Edits to a minibinder against a Sphingomonadaceae nucleotidyltransferase family protein

Target sequence: MSKPTAIVLAGSRPGSDPLAAAFGTDLKALVSVGGKPMVRWPVDALLDSGRFGQVRVLAQEPERIGAALPAHPDLVVAASGPSIAATLETLLFDGSVDWPLFVTTADHVLLDREMIDEFCDLSEVADIAVGVVERETLMARLPESQRTWIPFRSGAYSGANMFMLSGKKVLPALELWRSVEQDRKKAWSLLWALGPTNFLGAALRLRTIHQTLDAVGERLGAKVEAIDLSDPLAAVDVDKLADHYLVERLLAERTDG

Starting binder: DDDDDGSSSSELFREAEEFLDSFEDLFEKAADDGDMSDSSALILFFYLLILLALVIIVEEAEE

This is the structural model for those sequences.
């Protein structure tokens, strides 16, 4: 039986990322964190996990990203397509990777074996699994963190930039994502259709995140599940200088020894 | 208790408004070409699933 494929999204245009500029590079994925290019951290964790038949890094400049990564028989670095959703749609049909796909980003520096194992084990029955961290869990470890929280009946959540995608049943969700990435009027029409936002907050709090995604899954013809991750650090990414400083400290604590 | 009486509905739902504002900001960055990182793109995908949930809720209320 083939193992799933891990996808690491490492795209940014040269010169377009303020964090990269602050560190004197023009690609975010190459910013040094803990003495390594940022992209090395999730790639190393995924390769070391033993759960994936291939780790595929997608970037606009794959040669530059590839030069920062180790040679490994299971590691492939390839060009991004015109959009992430379109690229994943192409992978559904071109036979170039084994499914399901685990999808994460190059700035998921704190990704580790335990997070990967927990997420992969809990997502086996889903067509779309999304990793999330509950507010009380995150705030207990990182009380100074500022995030957008999505409230539900029994808690509020932040995304962890981890997805498991099963295969062709994911296509309606990918088509929705692609349409919003490529047609700005479509995204505005969706927001406009929602009307006054203060009533929608009450509506979200009537259901748990699980009940909410069950309803989405029925609409999409796919089993959609939130995976409530036990490690609060799963929600940490690196976008701003403050994030970089935090992650440098957390990596030093983790690797001390 | 809160005696600033404009607060009851707004405070209860402020987090949902922050989510929708955050979604709007991410979408505007995507619309501006080259400002959107792949981290933001995955966040957008998560937010789109939640946005679809909100559309479903609105449709149910109209029945």
């Amino acid at each position: 039986m083939s193992k799933p494929t891990a996808i690491v999204l490492a795209g940014s245009r040269p010169g377009s990322d303020p964090l990269a500029a602050a560190f004197g590079t023009d690609l975010k994925a190459l910013v040094s964190v803990g003495g390594k290019p940022m992209v090395r951290w999730p790639v190393d964790a995924l390769l070391d996990s033993g759960r994936f038949g291939q780790v595929r890094v997608l970037a606009q400049e794959p040669e530059r990203i590839g030069a920062a990564l180790p040679a490994h028989p299971d590691l492939v670095v390839a060009a991004s397509g015109p959009s992430i959703a379109a690229t994943l749609e192409t992978l559904l049909f071109d036979g170039s990777v084994d499914w399901p796909l685990f999808v994460t980003t190059a700035d998921h520096v704190l990704l580790d074996r335990e997070m990967i194992d927990e997420f992969c084990d809990l997502s086996e029955v889903a067509d779309i699994a999304v990793g999330v961290v509950e507010r009380e869990t995150l705030m207990a470890r990182l009380p100074e963190s500022q995030r957008t929280w999505i409230p539900f009946r029994s808690g509020a959540y932040s995304g962890a930039n981890m997805f498991m995608l099963s295969g062709k049943k994911v296509l309606p969700a990918l088509e929705l994502w692609r349409s919003v990435e490529q047609d700005r009027k479509k995204a505005w029409s969706l927001l406009w259709a929602l009307g006054p936002t203060n009533f929608l907050g009450a509506a979200l709090r009537l259901r748990t995140i699980h009940q909410t995604l069950d309803a989405v899954g029925e609409r999409l013809g796919a089993k959609v599940e939130a995976i409530d991750l036990s490690d609060p650090l799963a929600a940490v990414d690196v976008d701003k200088l403050a994030d970089h400083y935090l992650v440098e400290r957390l990596l030093a604590e983790r690797t001390d020894g | 208790d809160d005696d600033d009486d404009g607060s009851s509905s707004s405070e209860l739902f402020r987090e949902a408004e922050e989510f929708l504002d955050s979604f709007e900001d991410l979408f505007e960055k995507a619309a501006d070409d080259g400002d959107m990182s792949d981290s933001s793109a995955l966040i957008l995908f998560f937010y789109l699933l939640i946005l679809l949930a909100l559309v479903i809720i609105v449709e149910e209320a109209e029945e």

Every structure, and every verdict on whether an edit strengthened, weakened or preserved binding, was computed rather than measured.

Trial 1. The binder received A16L and F19Y in helix 1 and A53K in helix 2. A16 had rested on target G201 and F19 on I150, while A53 grazed T212 and V216. The model suggested far lower affinity, so the starting design remained the parent sequence, the best so far. No reliable placement emerged, leaving the cause unclear, though larger side chains may have crowded the interface.

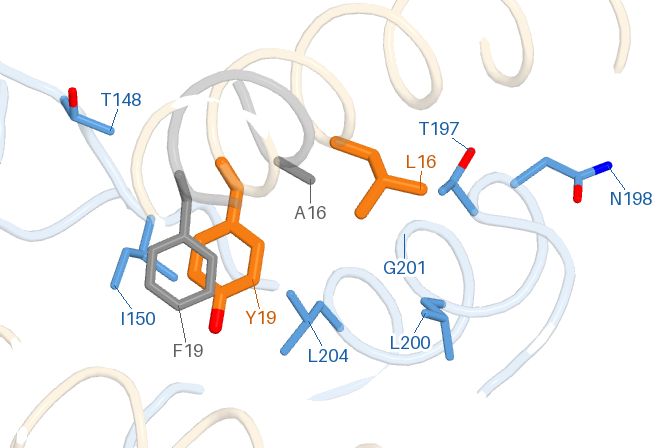
F19Y and A16L near target I150 and G201, with old side chains gray, new ones orange and target residues blue. Dashes in these pictures mark polar contacts in a single prediction; a bond that most other predictions lack is treated as absent in the text.

Trial 2. A31H changed a helix 1 alanine that lay against target R184 and hydrogen-bonded to it through its own backbone. The binder was predicted to hold on more tightly, and the edit was carried forward. Histidine still touched R184, reached D183 and hydrogen-bonded to the backbone of V180. Its polar ring probably suited this charged patch by adding both surface and a bonding partner.

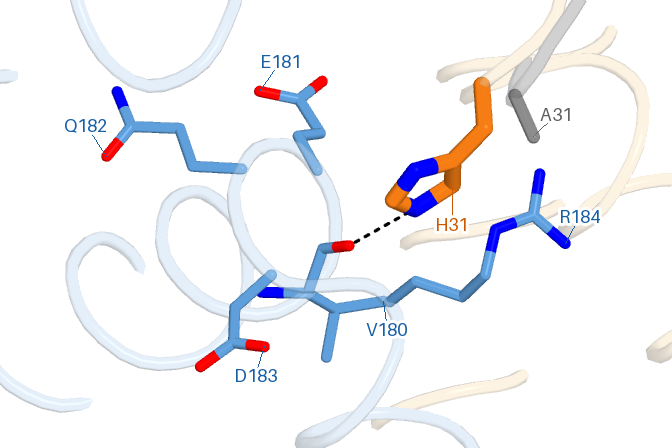
A31H beside target V180, D183 and R184.

Trial 3. H31L was combined with D38L and A41F in helix 2. H31 had bonded to the backbone of target V180, and D38 to that of A10 and G11; A41 skimmed I84 and W177. The interface was computed to become weaker, and the edits were dropped. F41 settled among target L9, I84, L88 and W177, but neither leucine could make the former hydrogen bonds. The added nonpolar contact apparently did not repay their loss.

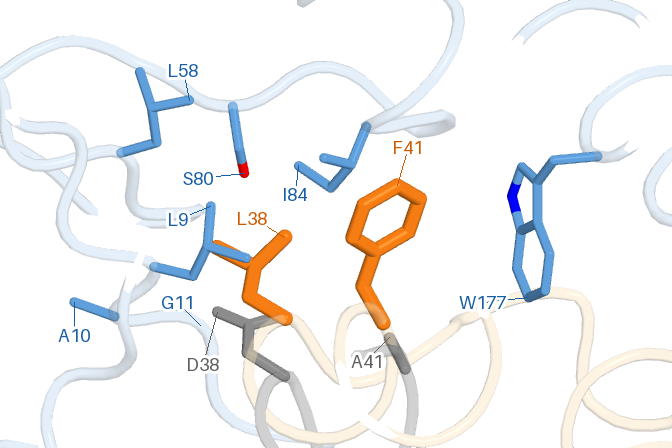
D38L and A41F near target A10, G11, I84 and W177.

Trial 4. L42S, I56L and V58I all fell in helix 2. L42 had nestled among target L9, V103, T104, T105, N161 and F163, while I56 touched R219 and V58 touched L194. Binding was predicted to be severely compromised, and the parent sequence stood. The two conservative replacements kept their partners, but serine retained only F163 and a hydrogen bond to N161. An underfilled pocket was the likeliest cause.

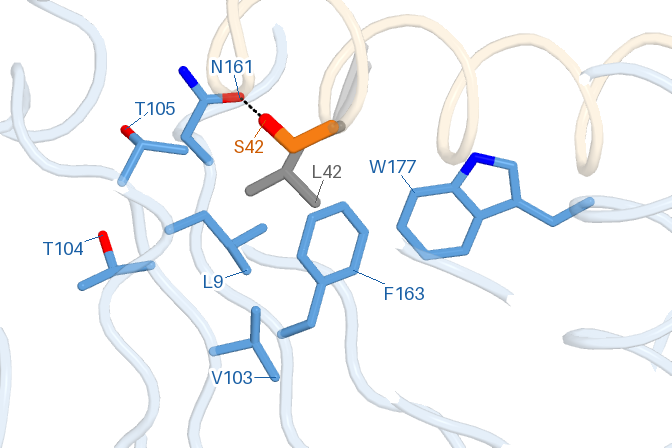
L42S among target L9, V103, T105, N161 and F163.

Trial 5. D38Y, L54V and E60S replaced the aspartate bonded to target A10 and G11, a leucine against L204 and a glutamate paired with R207. In the model they made for a worse binder and were discarded. V54 added target L194 and L200, but S60 lost the salt bridge and Y38 lay against A10 and G11 without bonding. Either polar loss could have contributed.

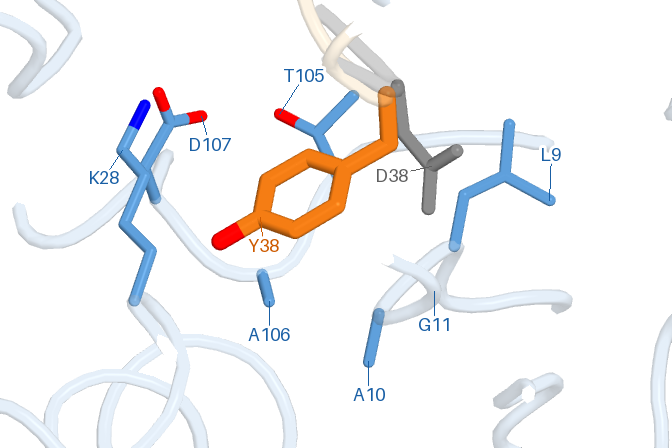
D38Y beside target L9, A10 and G11.

Trial 6. E24L, D38Q and A53M altered residues that touched target W188, bonded to A10 and G11, and brushed T212 and V216, respectively. The model suggested lower affinity, so none was kept. L24 gained target L191 and M53 reached R207 and A215, yet even polar glutamine failed to reproduce the backbone bonds. As with leucine and tyrosine, this hinted that aspartate fitted the loop best, although position 38 never changed alone.

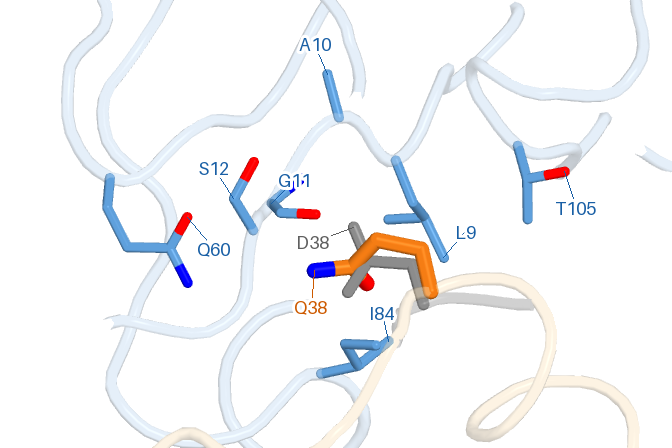
D38Q beside target A10, G11 and T105.

Trial 7. I50T changed a helix 2 isoleucine lying against target I150. The binder was expected to hold on more loosely than the parent sequence, and isoleucine stayed. Threonine still touched I150, so the contacts did not explain the decline. A smaller side chain bearing a hydroxyl presumably suited these nonpolar surroundings less well.

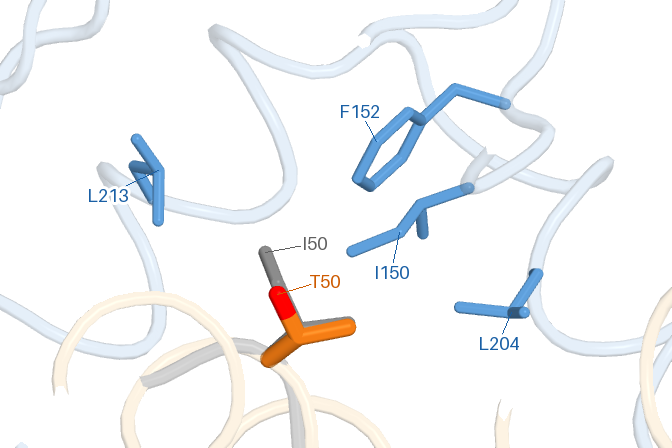
I50T among target I150, F152, L204 and L213.

Trial 8. L12Y in helix 1 accompanied A41I and I56D. L12 had touched target R205, A41 had lightly met I84 and W177, and I56 had leaned on R219. The modelled interface became weaker, and the set was rejected. Y12 found no new partner, I41 fitted against I84 and W177, and D56 formed a salt bridge with R219. Nearby, binder D38 and S39 lost hydrogen bonds to target A10 and T105, perhaps disturbed by the bulkier residue 41.

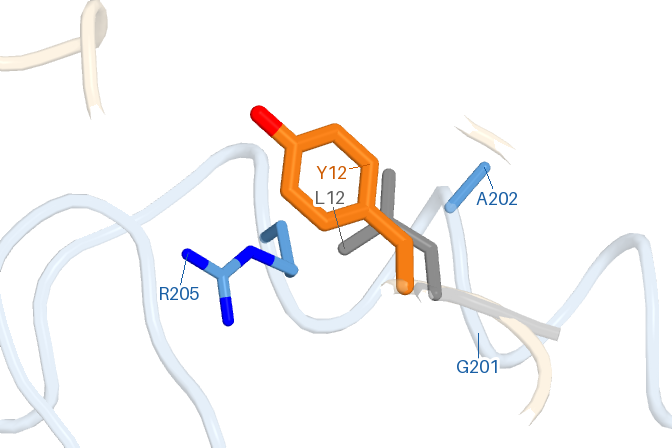
L12Y near target G201, A202 and R205.

Trial 9. L12F, L48I and V55L replaced residues touching target R205, W177 and V180, and A193, respectively. Binding was predicted to improve, and all three entered the parent sequence. F12 spread across target P151, F152, G201, L204 and R205, while I48 added L176 and L55 stayed on A193. The ring's broad contact, which tyrosine had not achieved, was a plausible source of the gain, but it was not isolated.

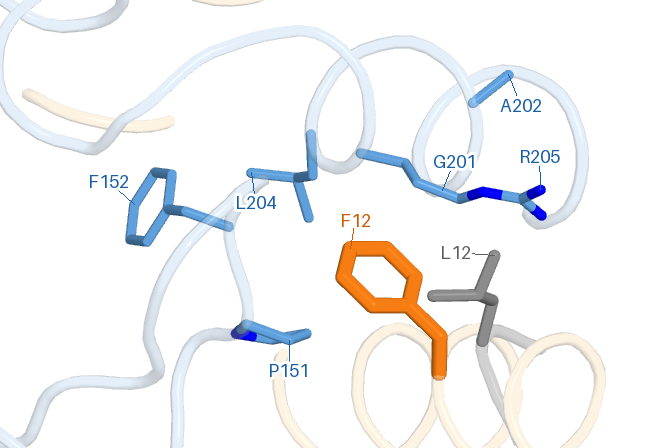
L12F against target P151, F152, G201, L204 and R205.

Trial 10. I48L restored leucine where isoleucine had met target L176, W177 and V180. It made for an essentially unchanged binder in the prediction, and I48 was retained. Leucine gave up only L176. Either isomer seemed adequate, which pointed to F12 or L55 as the source of the preceding gain.

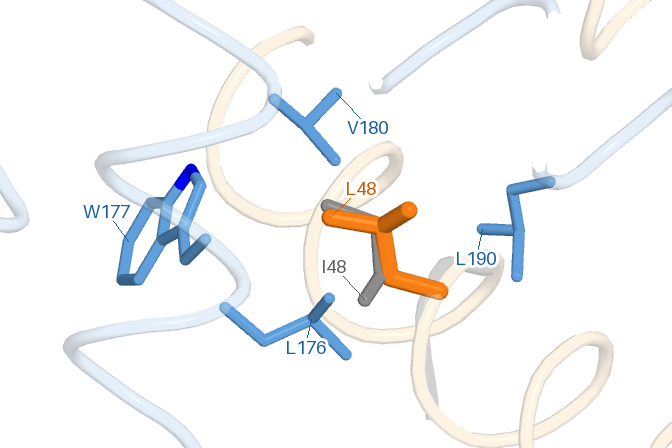
I48L beside target L176, W177 and V180.

Trial 11. E15R and S22G in helix 1 were joined by F46I in helix 2. E15 had formed a salt bridge with target R135, S22 had touched T148, and F46 had sat among V130, V132, I150, G159 and I209. The model suggested reduced affinity, and the edits were set aside. G22 scarcely reached T148, and I46 met only V130 and F163. R15 bonded to the backbone of target F152 but lost the salt bridge and approached R205, so charge repulsion may have contributed.

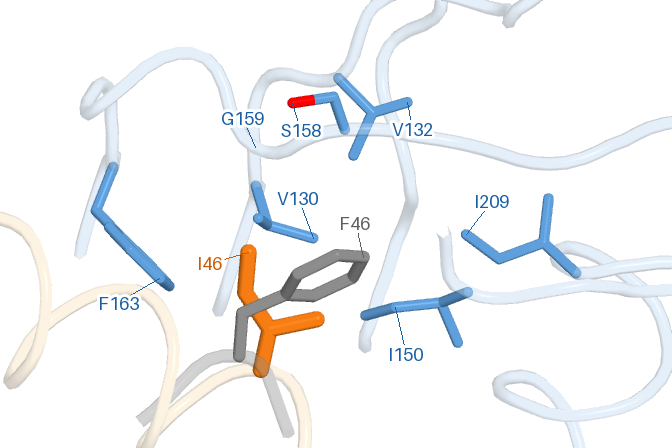
F46I among target V130, V132, I150 and F163.

Trial 12. L42F, L55V and E59T changed the leucine in the pocket around target L9 and F163, the leucine on A193 and a glutamate paired with R219. The binder was predicted to hold on far more loosely, and the parent sequence was kept. F42 retained most partners but lost target W177, V55 touched A193 and L194, and T59 lost the salt bridge. That loss, or a ring too bulky for the pocket, might have been responsible.

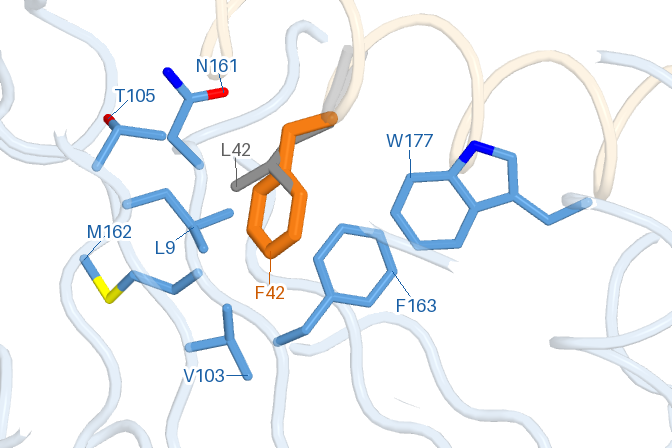
L42F among target L9, V103, F163 and W177.

Trial 13. F12E, L51I and A53V replaced the ring spanning target P151 to R205, a leucine on L190 and L194, and an alanine on T212. The interface was computed to become much weaker, and nothing was carried forward. V53 kept T212, but I51 only brushed L200, and E12 was left with R205 alone. Its new salt bridge there apparently could not offset the nonpolar contact lost at both positions.

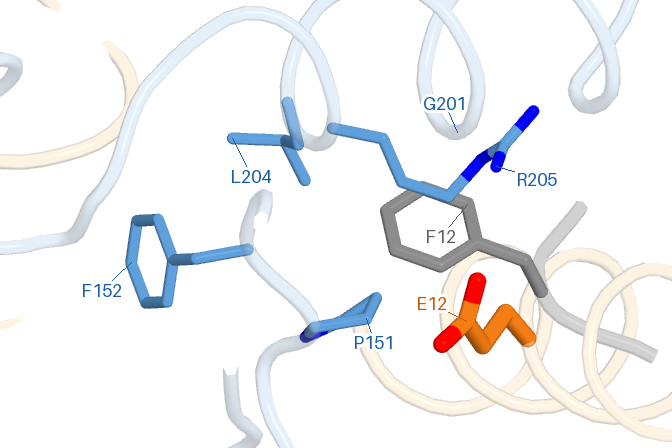
F12E near target P151, F152 and R205.

Trial 14. The edits were F13D, E18T and I57Y. F13 had covered target N198, G201 and A202, E18 had grazed T148, and I57 had touched R207, T212 and A215. Predicted binding was virtually untouched, and the parent sequence stayed. T18 remained marginal, D13 formed a salt bridge with R205, and Y57 hydrogen-bonded to R207. These polar gains may have balanced the lost packing.

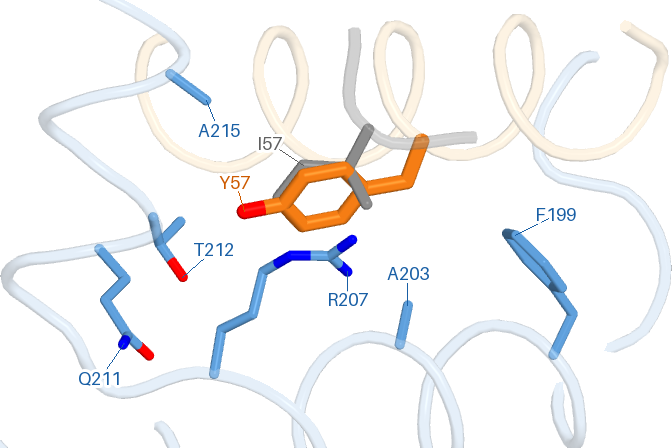
I57Y beside target R207, T212 and A215.

Trial 15. F27I in helix 1 came with L51Y and L54A. F27 had lain on target R184 and A187, L51 on L190 and L194, and L54 on L200, A203 and L204. Together they made for a better binder in the model and were adopted. I27 met target V180 and L191, while A54 largely withdrew. Y51 kept leucine's partners, added L191 and hydrogen-bonded to the backbone of L190 and L191. This pairing of ring and hydroxyl probably helped, perhaps with room supplied by alanine.

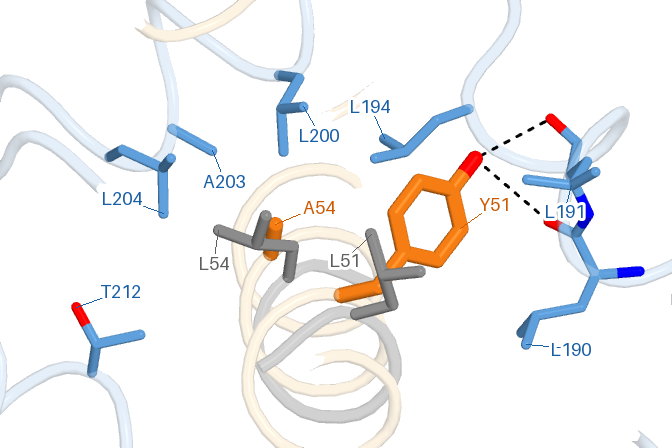
L51Y and L54A near target L190, L191, L194 and L204.

Trial 16. S39Y, L55D and E60Q all lay in helix 2. S39 had hydrogen-bonded to target D107 and N161, L55 had touched A193 and L194, and E60 had no lasting partner. The model suggested much lower affinity, and the edits were abandoned. The complex was too uncertain to assign contacts. Tyrosine may have overfilled serine's polar niche, or aspartate may have been ill suited to a nonpolar patch.

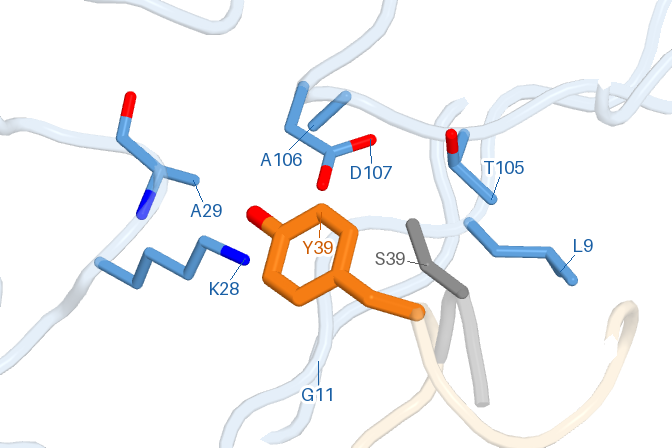
S39Y near target T105, A106 and D107.

Trial 17. E15F, I48D and A53S replaced the partner of target R135, the isoleucine on L176, W177 and V180, and the alanine on T212 and V216. The binder was expected to hold on far more loosely, so the parent sequence stood. F15 found no stable partner and S53 made only glancing contact. D48 paired with target R184 but left L176 and W177. Losing the R135 bridge and placing a charge beside nonpolar residues probably both hurt.

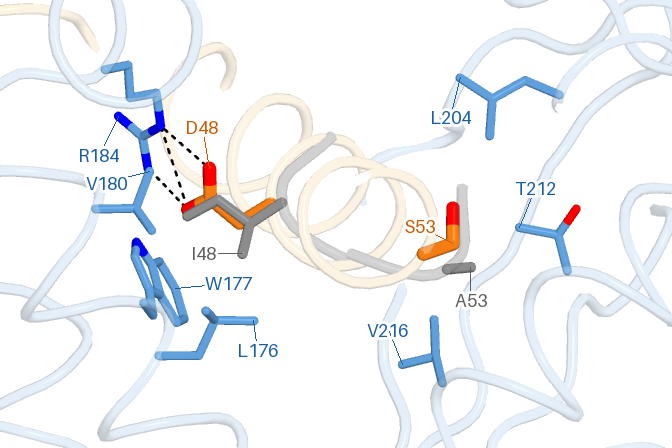
I48D and A53S near target W177, R184, T212 and V216.

Trial 18. F46M replaced the ring among target V130, V132, I150, G159 and I209. The interface was predicted to be about as strong as before, and F46 was retained. Methionine kept only V130 and G159, so a flexible nonpolar chain seemingly sufficed. The similar losses with F46I therefore need not have caused the decline in trial 11.

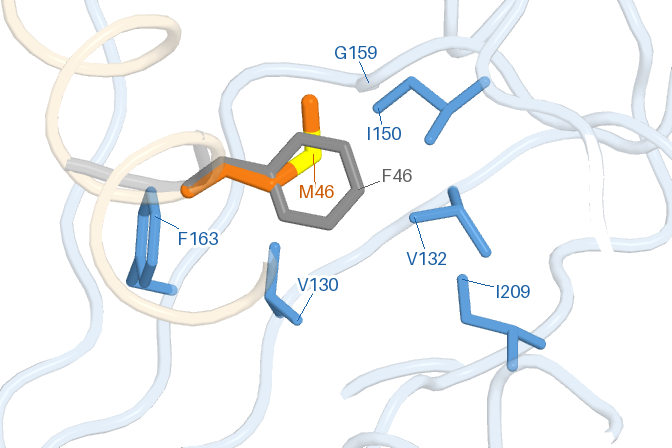
F46M among target V130, V132, G159 and I209.

The best design came from trial 15 and was predicted to bind far better than the starting one. It carried L12F, F27I, A31H, L48I, L51Y, L54A and V55L.

Final binder: DDDDDGSSSSEFFREAEEFLDSFEDLIEKAHDDGDMSDSSALILFFYILIYLAALIIVEEAEE

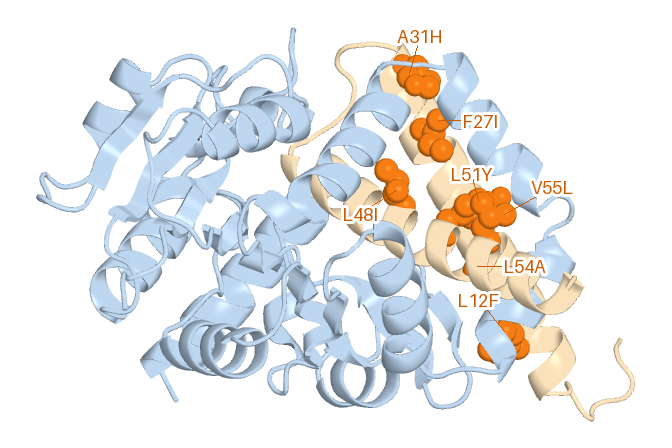
The whole final complex, with the target pale blue, the binder pale orange and side chains that differ from the start as orange spheres.

The predictions favored a largely nonpolar helix 2: leucine at binder position 42 in the pocket around target L9 and F163, phenylalanine or methionine at 46, isoleucine or leucine at 48, isoleucine at 50 and leucine at 55. Tyrosine at 51 supplied both packing and backbone hydrogen bonds. On helix 1 they favored phenylalanine at 12, against target P151 and F152, and histidine at 31, bonded to the backbone of V180.

They also favored keeping binder D38 against the backbone of target G11, S39 with D107 and N161, E15 with R135 and E59 with R219. Changes to avoid were polar or charged residues at 12, 42, 48, 50 and 55, and bulk at 39, 41 and 53, where small residues prevailed. New salt bridges did not by themselves ensure a gain. Only the preferences at 31, 46, 48 and 50 rested on single edits; the rest were inferred from edits made together.